Nanobody design against a putative pre-16S rRNA nuclease

A glycine set in a helix, with no side chain to cover its backbone, was the most distinctive residue of this site on the putative pre-16S rRNA nuclease from Candidatus Peribacteria. From that helix the site ran through a short loop into a strand.

Target sequence: MARLLALDIGTKRTGVAYLDDAVGVPLPLDTLQHRSTAALVAQLEQLIRARSIDQLIIGLPLLPSGEEGSQARLVRSVAAEIGSLGLPILLKDERYTTPRGPQSDPDAIAALNLLSTVIPKHQEDC

Starting nanobody (VHH): DVQLQESGGGLVQAGGSLRLSCAASGSIDDFLLIGWWRQAPGKEREFVARILDSGDIGLADSVKGRFTISIDSAENTLALQMNRLKPEDTAVYYCFALLYRSYWGQGTQVTVSS

The two are predicted to dock like this:
Amino acid sequence: MARLLALDIGTKRTGVAYLDDAVGVPLPLDTLQHRSTAALVAQLEQLIRARSIDQLIIGLPLLPSGEEGSQARLVRSVAAEIGSLGLPILLKDERYTTPRGPQSDPDAIAALNLLSTVIPKHQEDC
Amino acid sequence: DVQLQESGGGLVQAGGSLRLSCAASGSIDDFLLIGWWRQAPGKEREFVARILDSGDIGLADSVKGRFTISIDSAENTLALQMNRLKPEDTAVYYCFALLYRSYWGQGTQVTVSS
Repeated sequence: MARLLALDIGTKRTGVAYLDDAVGVPLPLDTLQHRSTAALVAQLEQLIRARSIDQLIIGLPLLPSGEEGSQARLVRSVAAEIGSLGLPILLKDERYTTPRGPQSDPDAIAALNLLSTVIPKHQEDC
Repeated sequence: DVQLQESGGGLVQAGGSLRLSCAASGSIDDFLLIGWWRQAPGKEREFVARILDSGDIGLADSVKGRFTISIDSAENTLALQMNRLKPEDTAVYYCFALLYRSYWGQGTQVTVSS
């Protein structure tokens, strides 16, 4: 049984989604507001402890070319800092998993889509 | 995929020194983080030291002033120099790396006798 947290990291806002593997239904959480990487890392440490998170899934926002822009570098710096907690971390390429549609909180939707890429599928047989 | 192999563990008396090494199959300069964790019997795995891709070095408070972490880019290895060892440093020491996912080594035993 694992508790997963998916993150869609931005410069001032981070979308968050949560999955308890035993429950199997991803849940959006409140978007984190932050003024610095250090502030985000501190908020994430608190959230990780409060929900007993076992694994992190972090979207890596590459440019369509596959090159890294400033957002990907931000994500890398946060992942490096959070990596000091020693949790399993997976950086996922977001280019082809980000939803395209109207929503009131696109950060939460992006985070939910990250979780859908890692949920075990019992009916994925040939 | 990344493979990590620790070496240099062993038995040492309190006050002594030991140097751990971790060989990586990928270029260490590409990792977001590479470092050392340890696990004593009956305890949770705990952070010891790490180096970020920025070059920033972090150490646990319990080892500051005694342990030094470094990268040898020519040998593509991570090292942990452990000085003034205490019995409380007894643990299995694991190399850890973050690239696109987390990777762990198999661990090397360090035993500090009183």

Every complex here was modelled, and every binding outcome was predicted from those models, not measured. Numbering is sequential along each chain and follows no antibody scheme.

At the start, binder Leu32 and Leu33 in CDR1 and Leu52 in CDR2 lay against the target helix, at Arg76, Ala80 and Gly83. Binder Trp37 and Arg50 met target Ser84, while CDR3 paired its backbone with the target strand at Ile89 and Leu91. Each round made one binder mutation in the best design so far, called the reference.

1. The predicted verdict on Leu33 to Gln was essentially unchanged binding. Leucine had rested on target Gly83, whereas glutamine hydrogen-bonded to target Ser84 and the Ala80 backbone. Binder Trp37 gained contact with target Leu85, but binder Arg50 lost its bond to Ser84. Gains and losses may have cancelled, and leucine stayed.

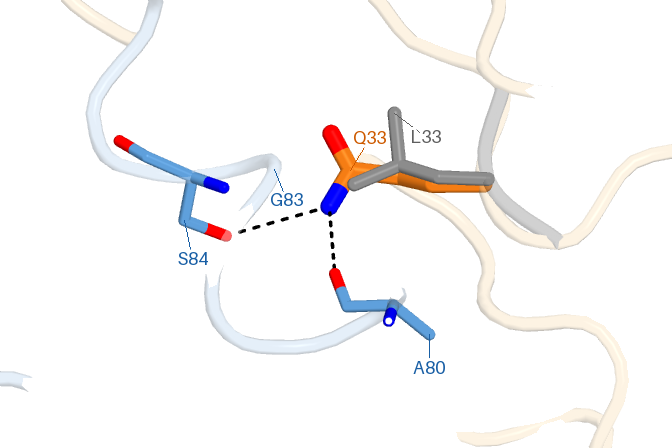
Leu33 to Gln, with the old side chain gray, the new one orange, and target Ala80, Gly83 and Ser84 blue. These views use one predicted model apiece and draw its polar contacts as dashes; the text counts only contacts that most of the models share.

2. The Phe96 to Met variant was predicted to bind the target better. At the base of CDR3, phenylalanine had grazed target Gly83 and Leu87; methionine brushed only Gly83, and binder Ser102 lost a hydrogen bond to the Leu87 backbone. These contacts did not explain the gain, though a flexible side chain may have fitted more easily. Met96 entered the reference.

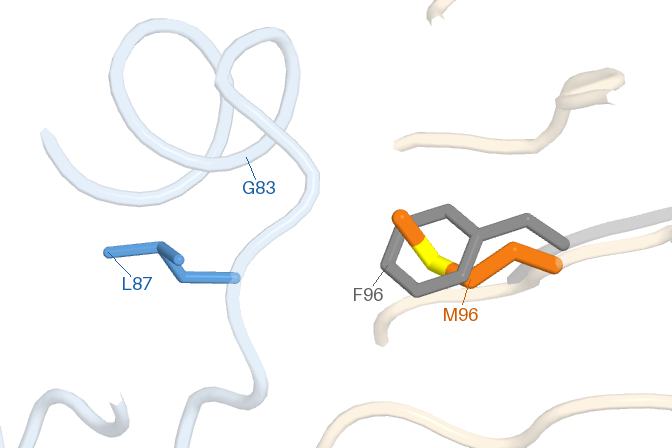
Phe96 to Met, with target Gly83 and Leu87.

3. Set against the reference, the Ser102 to Val variant showed far inferior computed binding. This CDR3 serine had touched target Pro88 and bonded to the Ile89 backbone through both its own backbone and its hydroxyl. The variant could not be placed reliably, perhaps because valine put a branched, nonpolar group where that hydroxyl had been.

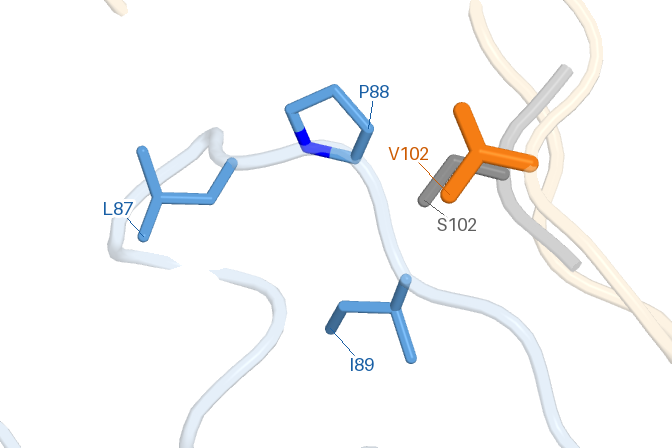
Ser102 to Val, beside target Leu87, Pro88 and Ile89.

4. For Leu32 to Val, the verdict was greatly reduced predicted binding. Leucine had reached from CDR1 to target Arg76 and Ala80, one helical turn apart. No dependable complex emerged with valine, which is also hydrophobic but was probably too short to span the pair.

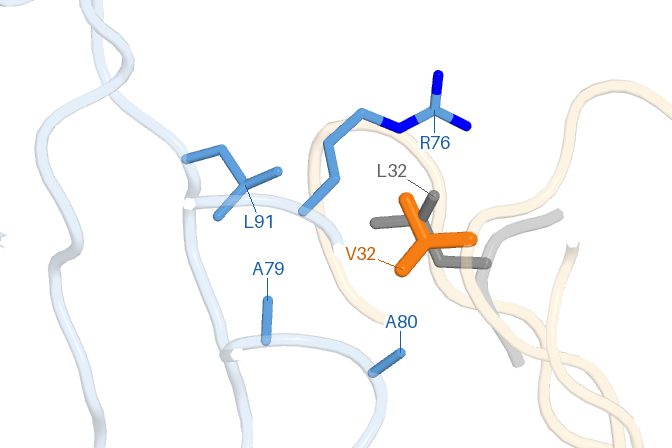
Leu32 to Val, with target Arg76, Ala79, Ala80 and Leu91.

5. The Tyr100 to Lys variant was expected to bind worse. Both residues made the same backbone hydrogen bond from CDR3 to target Leu91, so the contacts left the decline unexplained. An added positive charge next to binder Arg101 was one possible cause.

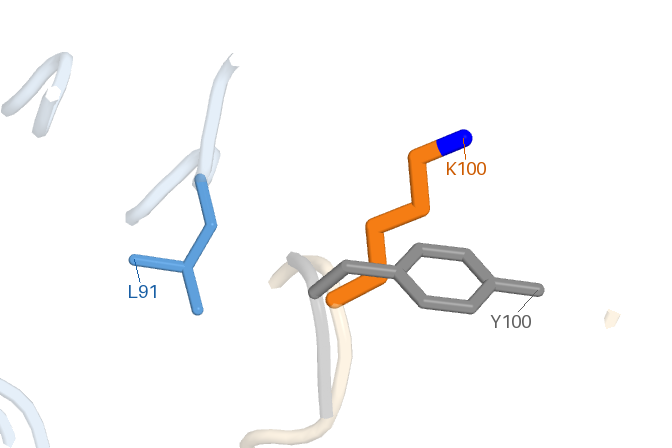
Tyr100 to Lys, near target Leu91.

6. Compared with the reference, Leu52 to Asn was far inferior in modelled binding. The CDR2 leucine had covered target Ala80, and the variant had no trustworthy bound arrangement. Alanine's methyl group offers only nonpolar contact, for which a polar amide was presumably a poor partner.

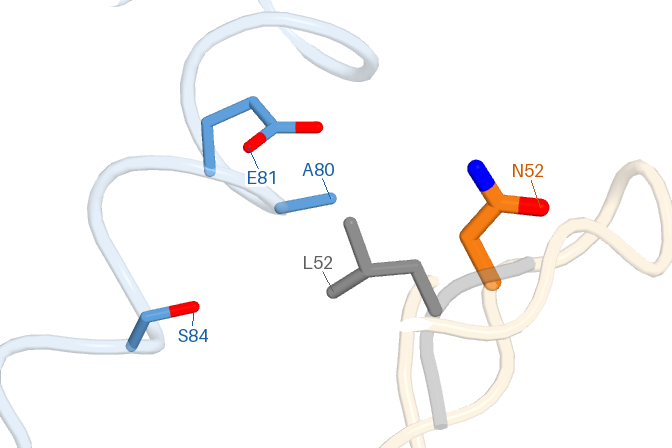
Leu52 to Asn, with target Ala80, Glu81 and Ser84.

7. The computed verdict on Leu33 to Asn was greatly improved binding. Asparagine kept leucine's contact with target Gly83, added packing against Ala80, and hydrogen-bonded to Ser84 and the Ala80 backbone. Binder Leu52 also gained contact with target Glu81. One carbon shorter than glutamine, asparagine apparently reached the same polar groups without costing binder Arg50 its bond. Asn33 joined Met96 in the reference.

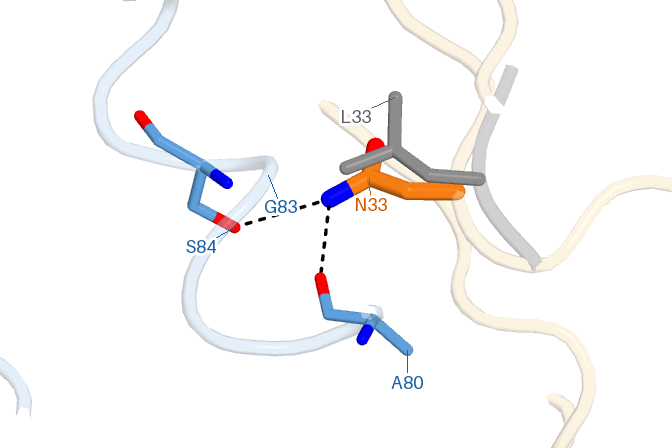
Leu33 to Asn, beside target Ala80, Gly83 and Ser84.

8. The Leu52 to Arg variant bound much worse in the prediction. Leucine had lain against target Ala80 and Glu81. Although arginine could in principle pair with that glutamate, no convincing complex was found, suggesting that compact nonpolar packing mattered more than a possible salt bridge.

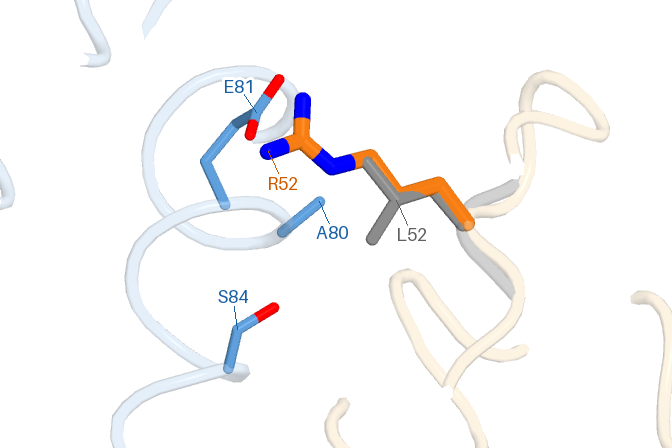
Leu52 to Arg, laid onto the earlier design's pose, with target Ala80, Glu81 and Ser84.

9. Set against the reference, Leu99 to Ile gave superior predicted binding. Both isomers only skimmed target Arg76 and Leu91, and binder Leu52 lost its contact with target Glu81. The contacts offered no reason for the gain, which may have come from the shape of CDR3. Ile99 was carried forward with Asn33 and Met96.

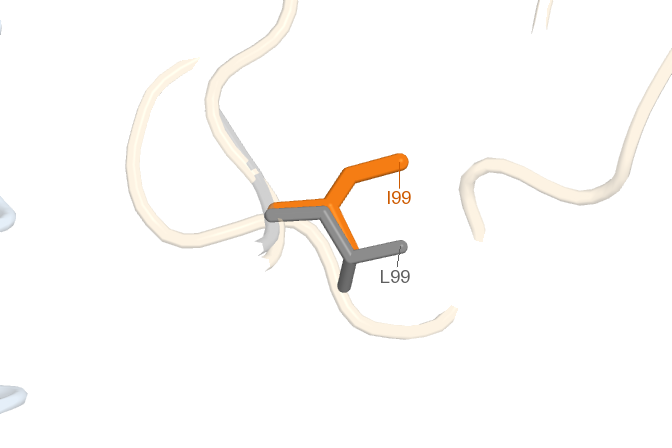
Leu99 to Ile, with no target residue close enough to draw.

10. The verdict on Arg101 to Pro was a steep fall in computed binding. Arginine had leaned on target Leu90, between the two CDR3 residues that paired with the strand. With proline the binder's placement became uncertain. Its ring restricts the backbone and may have distorted that pairing, besides giving up arginine's reach.

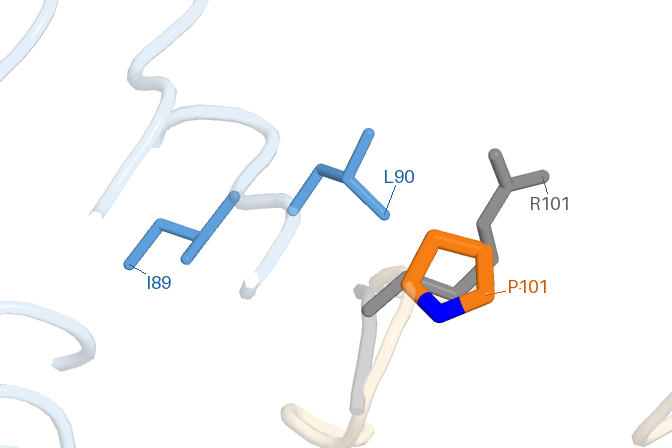
Arg101 to Pro, overlaid on the earlier design's pose, with target Ile89 and Leu90.

11. The Leu98 to Ala variant was predicted to bind far worse. This CDR3 leucine had made a hydrophobic contact with target Ile89, and the variant yielded no reliable complex. A lone methyl group probably could not fill the space that leucine had occupied.

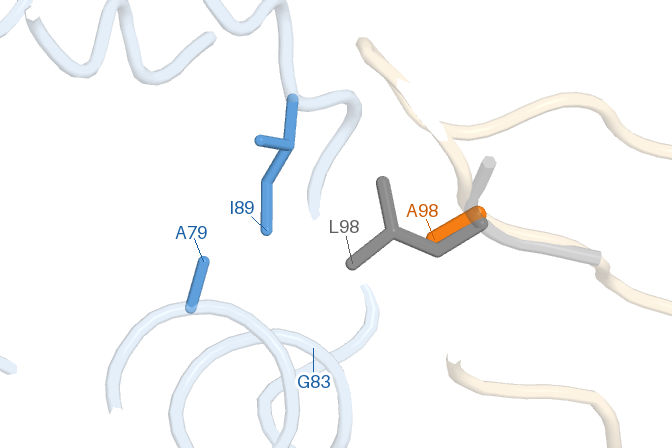
Leu98 to Ala, laid onto the earlier design's pose, with target Ala79, Gly83 and Ile89.

12. Beside the reference, Ile99 to Met was nearly indistinguishable in modelled binding. Isoleucine had lightly touched target Arg76 and Leu91, and methionine grazed only Leu91. This peripheral position seemed to accept either, so isoleucine's branching alone was unlikely to explain round 9. Ile99 stayed.

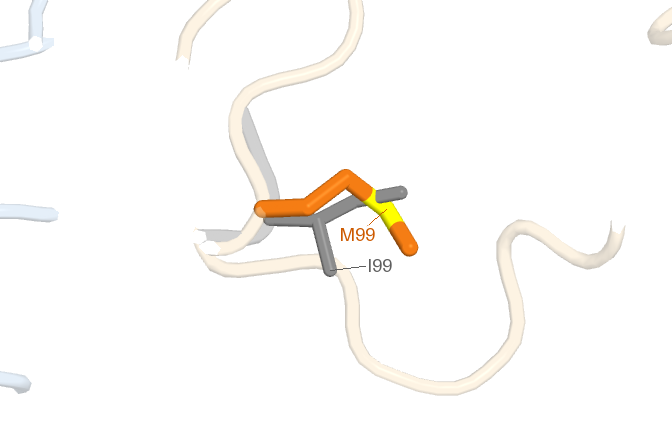
Ile99 to Met, with no target residue near enough to show.

13. The predicted verdict on Asn33 to Thr was reduced binding. Threonine kept the hydrogen bond to the target's Ala80 backbone and the contact with Gly83, but lost the packing against Ala80 and the bond to Ser84. Its hydroxyl apparently did only part of the amide's work.

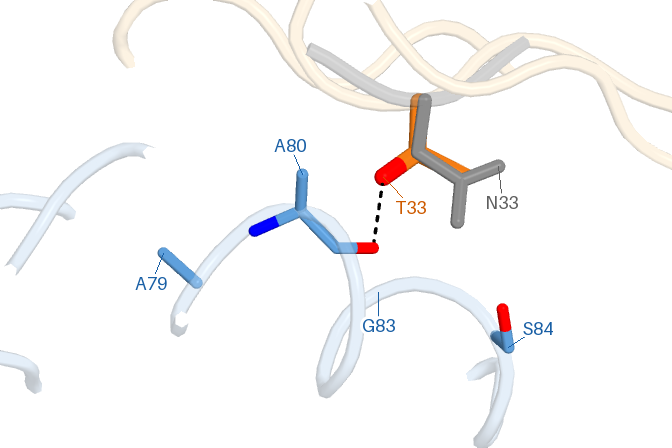
Asn33 to Thr, with target Ala79, Ala80, Gly83 and Ser84.

14. The Tyr100 to Thr variant was expected to bind about equally well. The backbone bond to target Leu91 persisted, as it had with lysine. The aromatic ring therefore seemed dispensable, although round 5 showed that not every replacement would serve. The reference kept tyrosine.

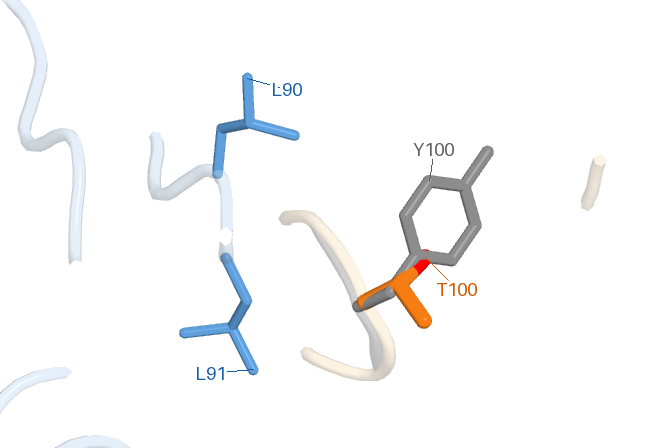
Tyr100 to Thr, beside target Leu90 and Leu91.

15. Against the reference, Leu52 to Tyr had far inferior computed binding. Leucine had sat on target Ala80, whereas the variant found no well-defined position. The ring was perhaps too bulky. Together with asparagine and arginine, it pointed to a need for a medium-sized aliphatic side chain.

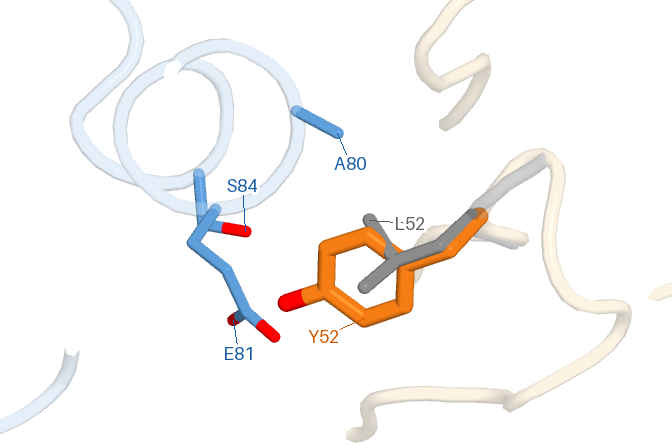
Leu52 to Tyr, overlaid on the earlier design's pose, with target Ala80, Glu81 and Ser84.

16. For Leu98 to Gln, the verdict was sharply reduced predicted binding. Leucine had packed against target Ile89, and with glutamine the complex could not be modelled with confidence. Since glutamine retains much of the bulk that alanine lacked, the position seemed to need nonpolar character as well as size.

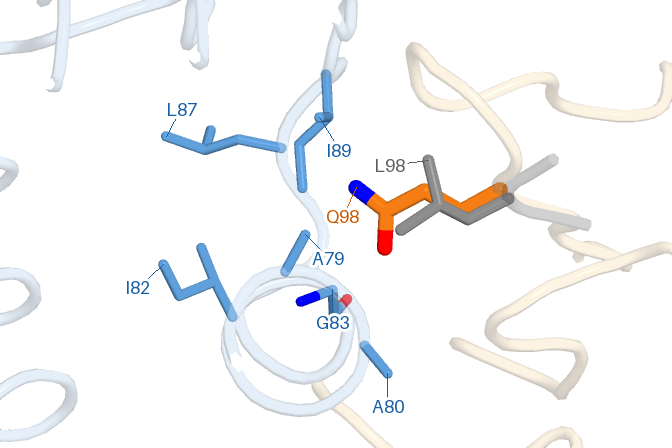
Leu98 to Gln, laid onto the earlier design's pose, with target residues including Ala79, Ile82 and Ile89.

17. The Ser102 to Phe variant was computed to bind much worse. Serine had fitted against target Pro88 while bonding to the Ile89 backbone, and no credible placement survived the mutation. Like valine, phenylalanine lacks the hydroxyl and is larger, so it may have crowded the paired backbones.

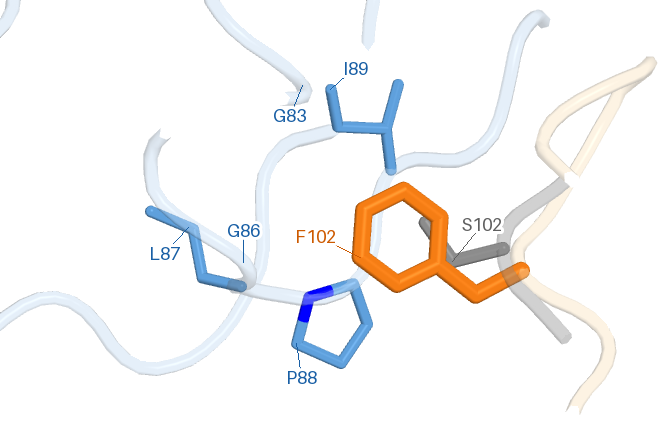
Ser102 to Phe, with target Gly83, Gly86, Leu87, Pro88 and Ile89.

18. Compared with the reference, Asn33 to Arg was far inferior in predicted binding. Asparagine had nestled against target Ala80, Gly83 and Ser84, while the variant gave no dependable model. Arginine can donate hydrogen bonds too, but its long, charged side chain probably did not fit so near the helix.

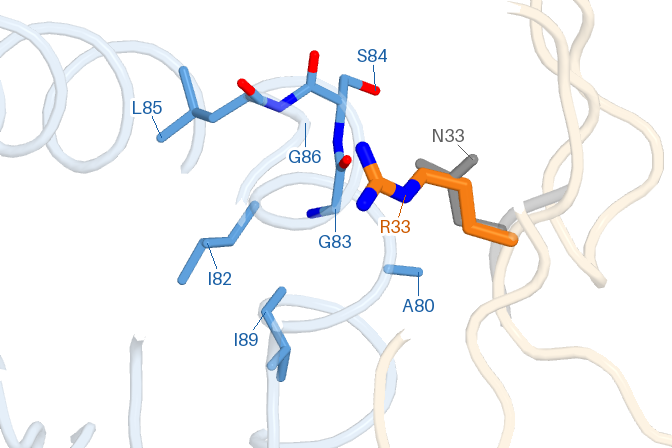
Asn33 to Arg, overlaid on the earlier design's pose, with target residues including Ala80, Gly83 and Ser84.

The best design overall was the reference from round 9, carrying Leu33 to Asn, Phe96 to Met and Leu99 to Ile. Its predicted binding was far better than that of the starting nanobody, and its interface was modelled with confidence.

Final sequence: DVQLQESGGGLVQAGGSLRLSCAASGSIDDFLNIGWWRQAPGKEREFVARILDSGDIGLADSVKGRFTISIDSAENTLALQMNRLKPEDTAVYYCMALIYRSYWGQGTQVTVSS

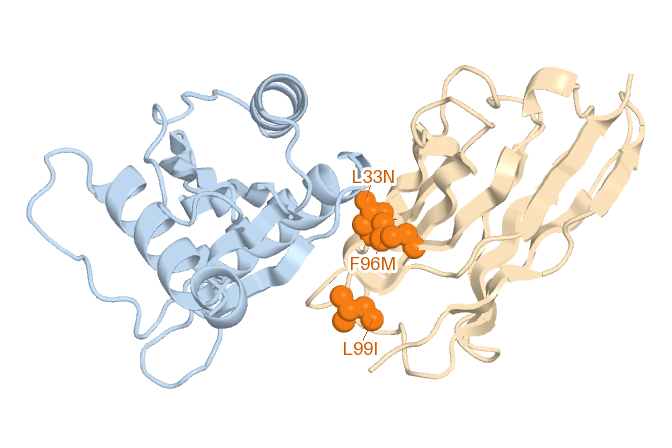
The whole final complex, with the target pale blue, the binder pale orange, and side chains that differ from the start as orange spheres.

Along the target helix, the predictions favored a short amide at binder position 33, lying over target Gly83 and bonding to Ser84 and the Ala80 backbone. They favored leucine at binder positions 32 and 52, both covering target Ala80. Binder Arg50 also bonded to Ser84, and framework Trp37, Arg45 and Trp104 met target Gly86, although these four binder residues were never varied.

Along the target strand, the predictions favored backbone pairing through binder positions 100 and 102, with a small hydroxyl-bearing serine at 102. Binder Leu98 supplied hydrophobic bulk against target Ile89, and binder Arg101 lay on target Leu90. At the binder's lighter side-chain contacts, methionine was preferred at 96, isoleucine or methionine at 99, and tyrosine or threonine at 100.

The binder changes to avoid, on these predictions, were shortening Leu32 or Leu98, putting polar residues at 52 or 98, enlarging 52 or 102, and placing arginine or threonine at 33, lysine at 100 or proline at 101.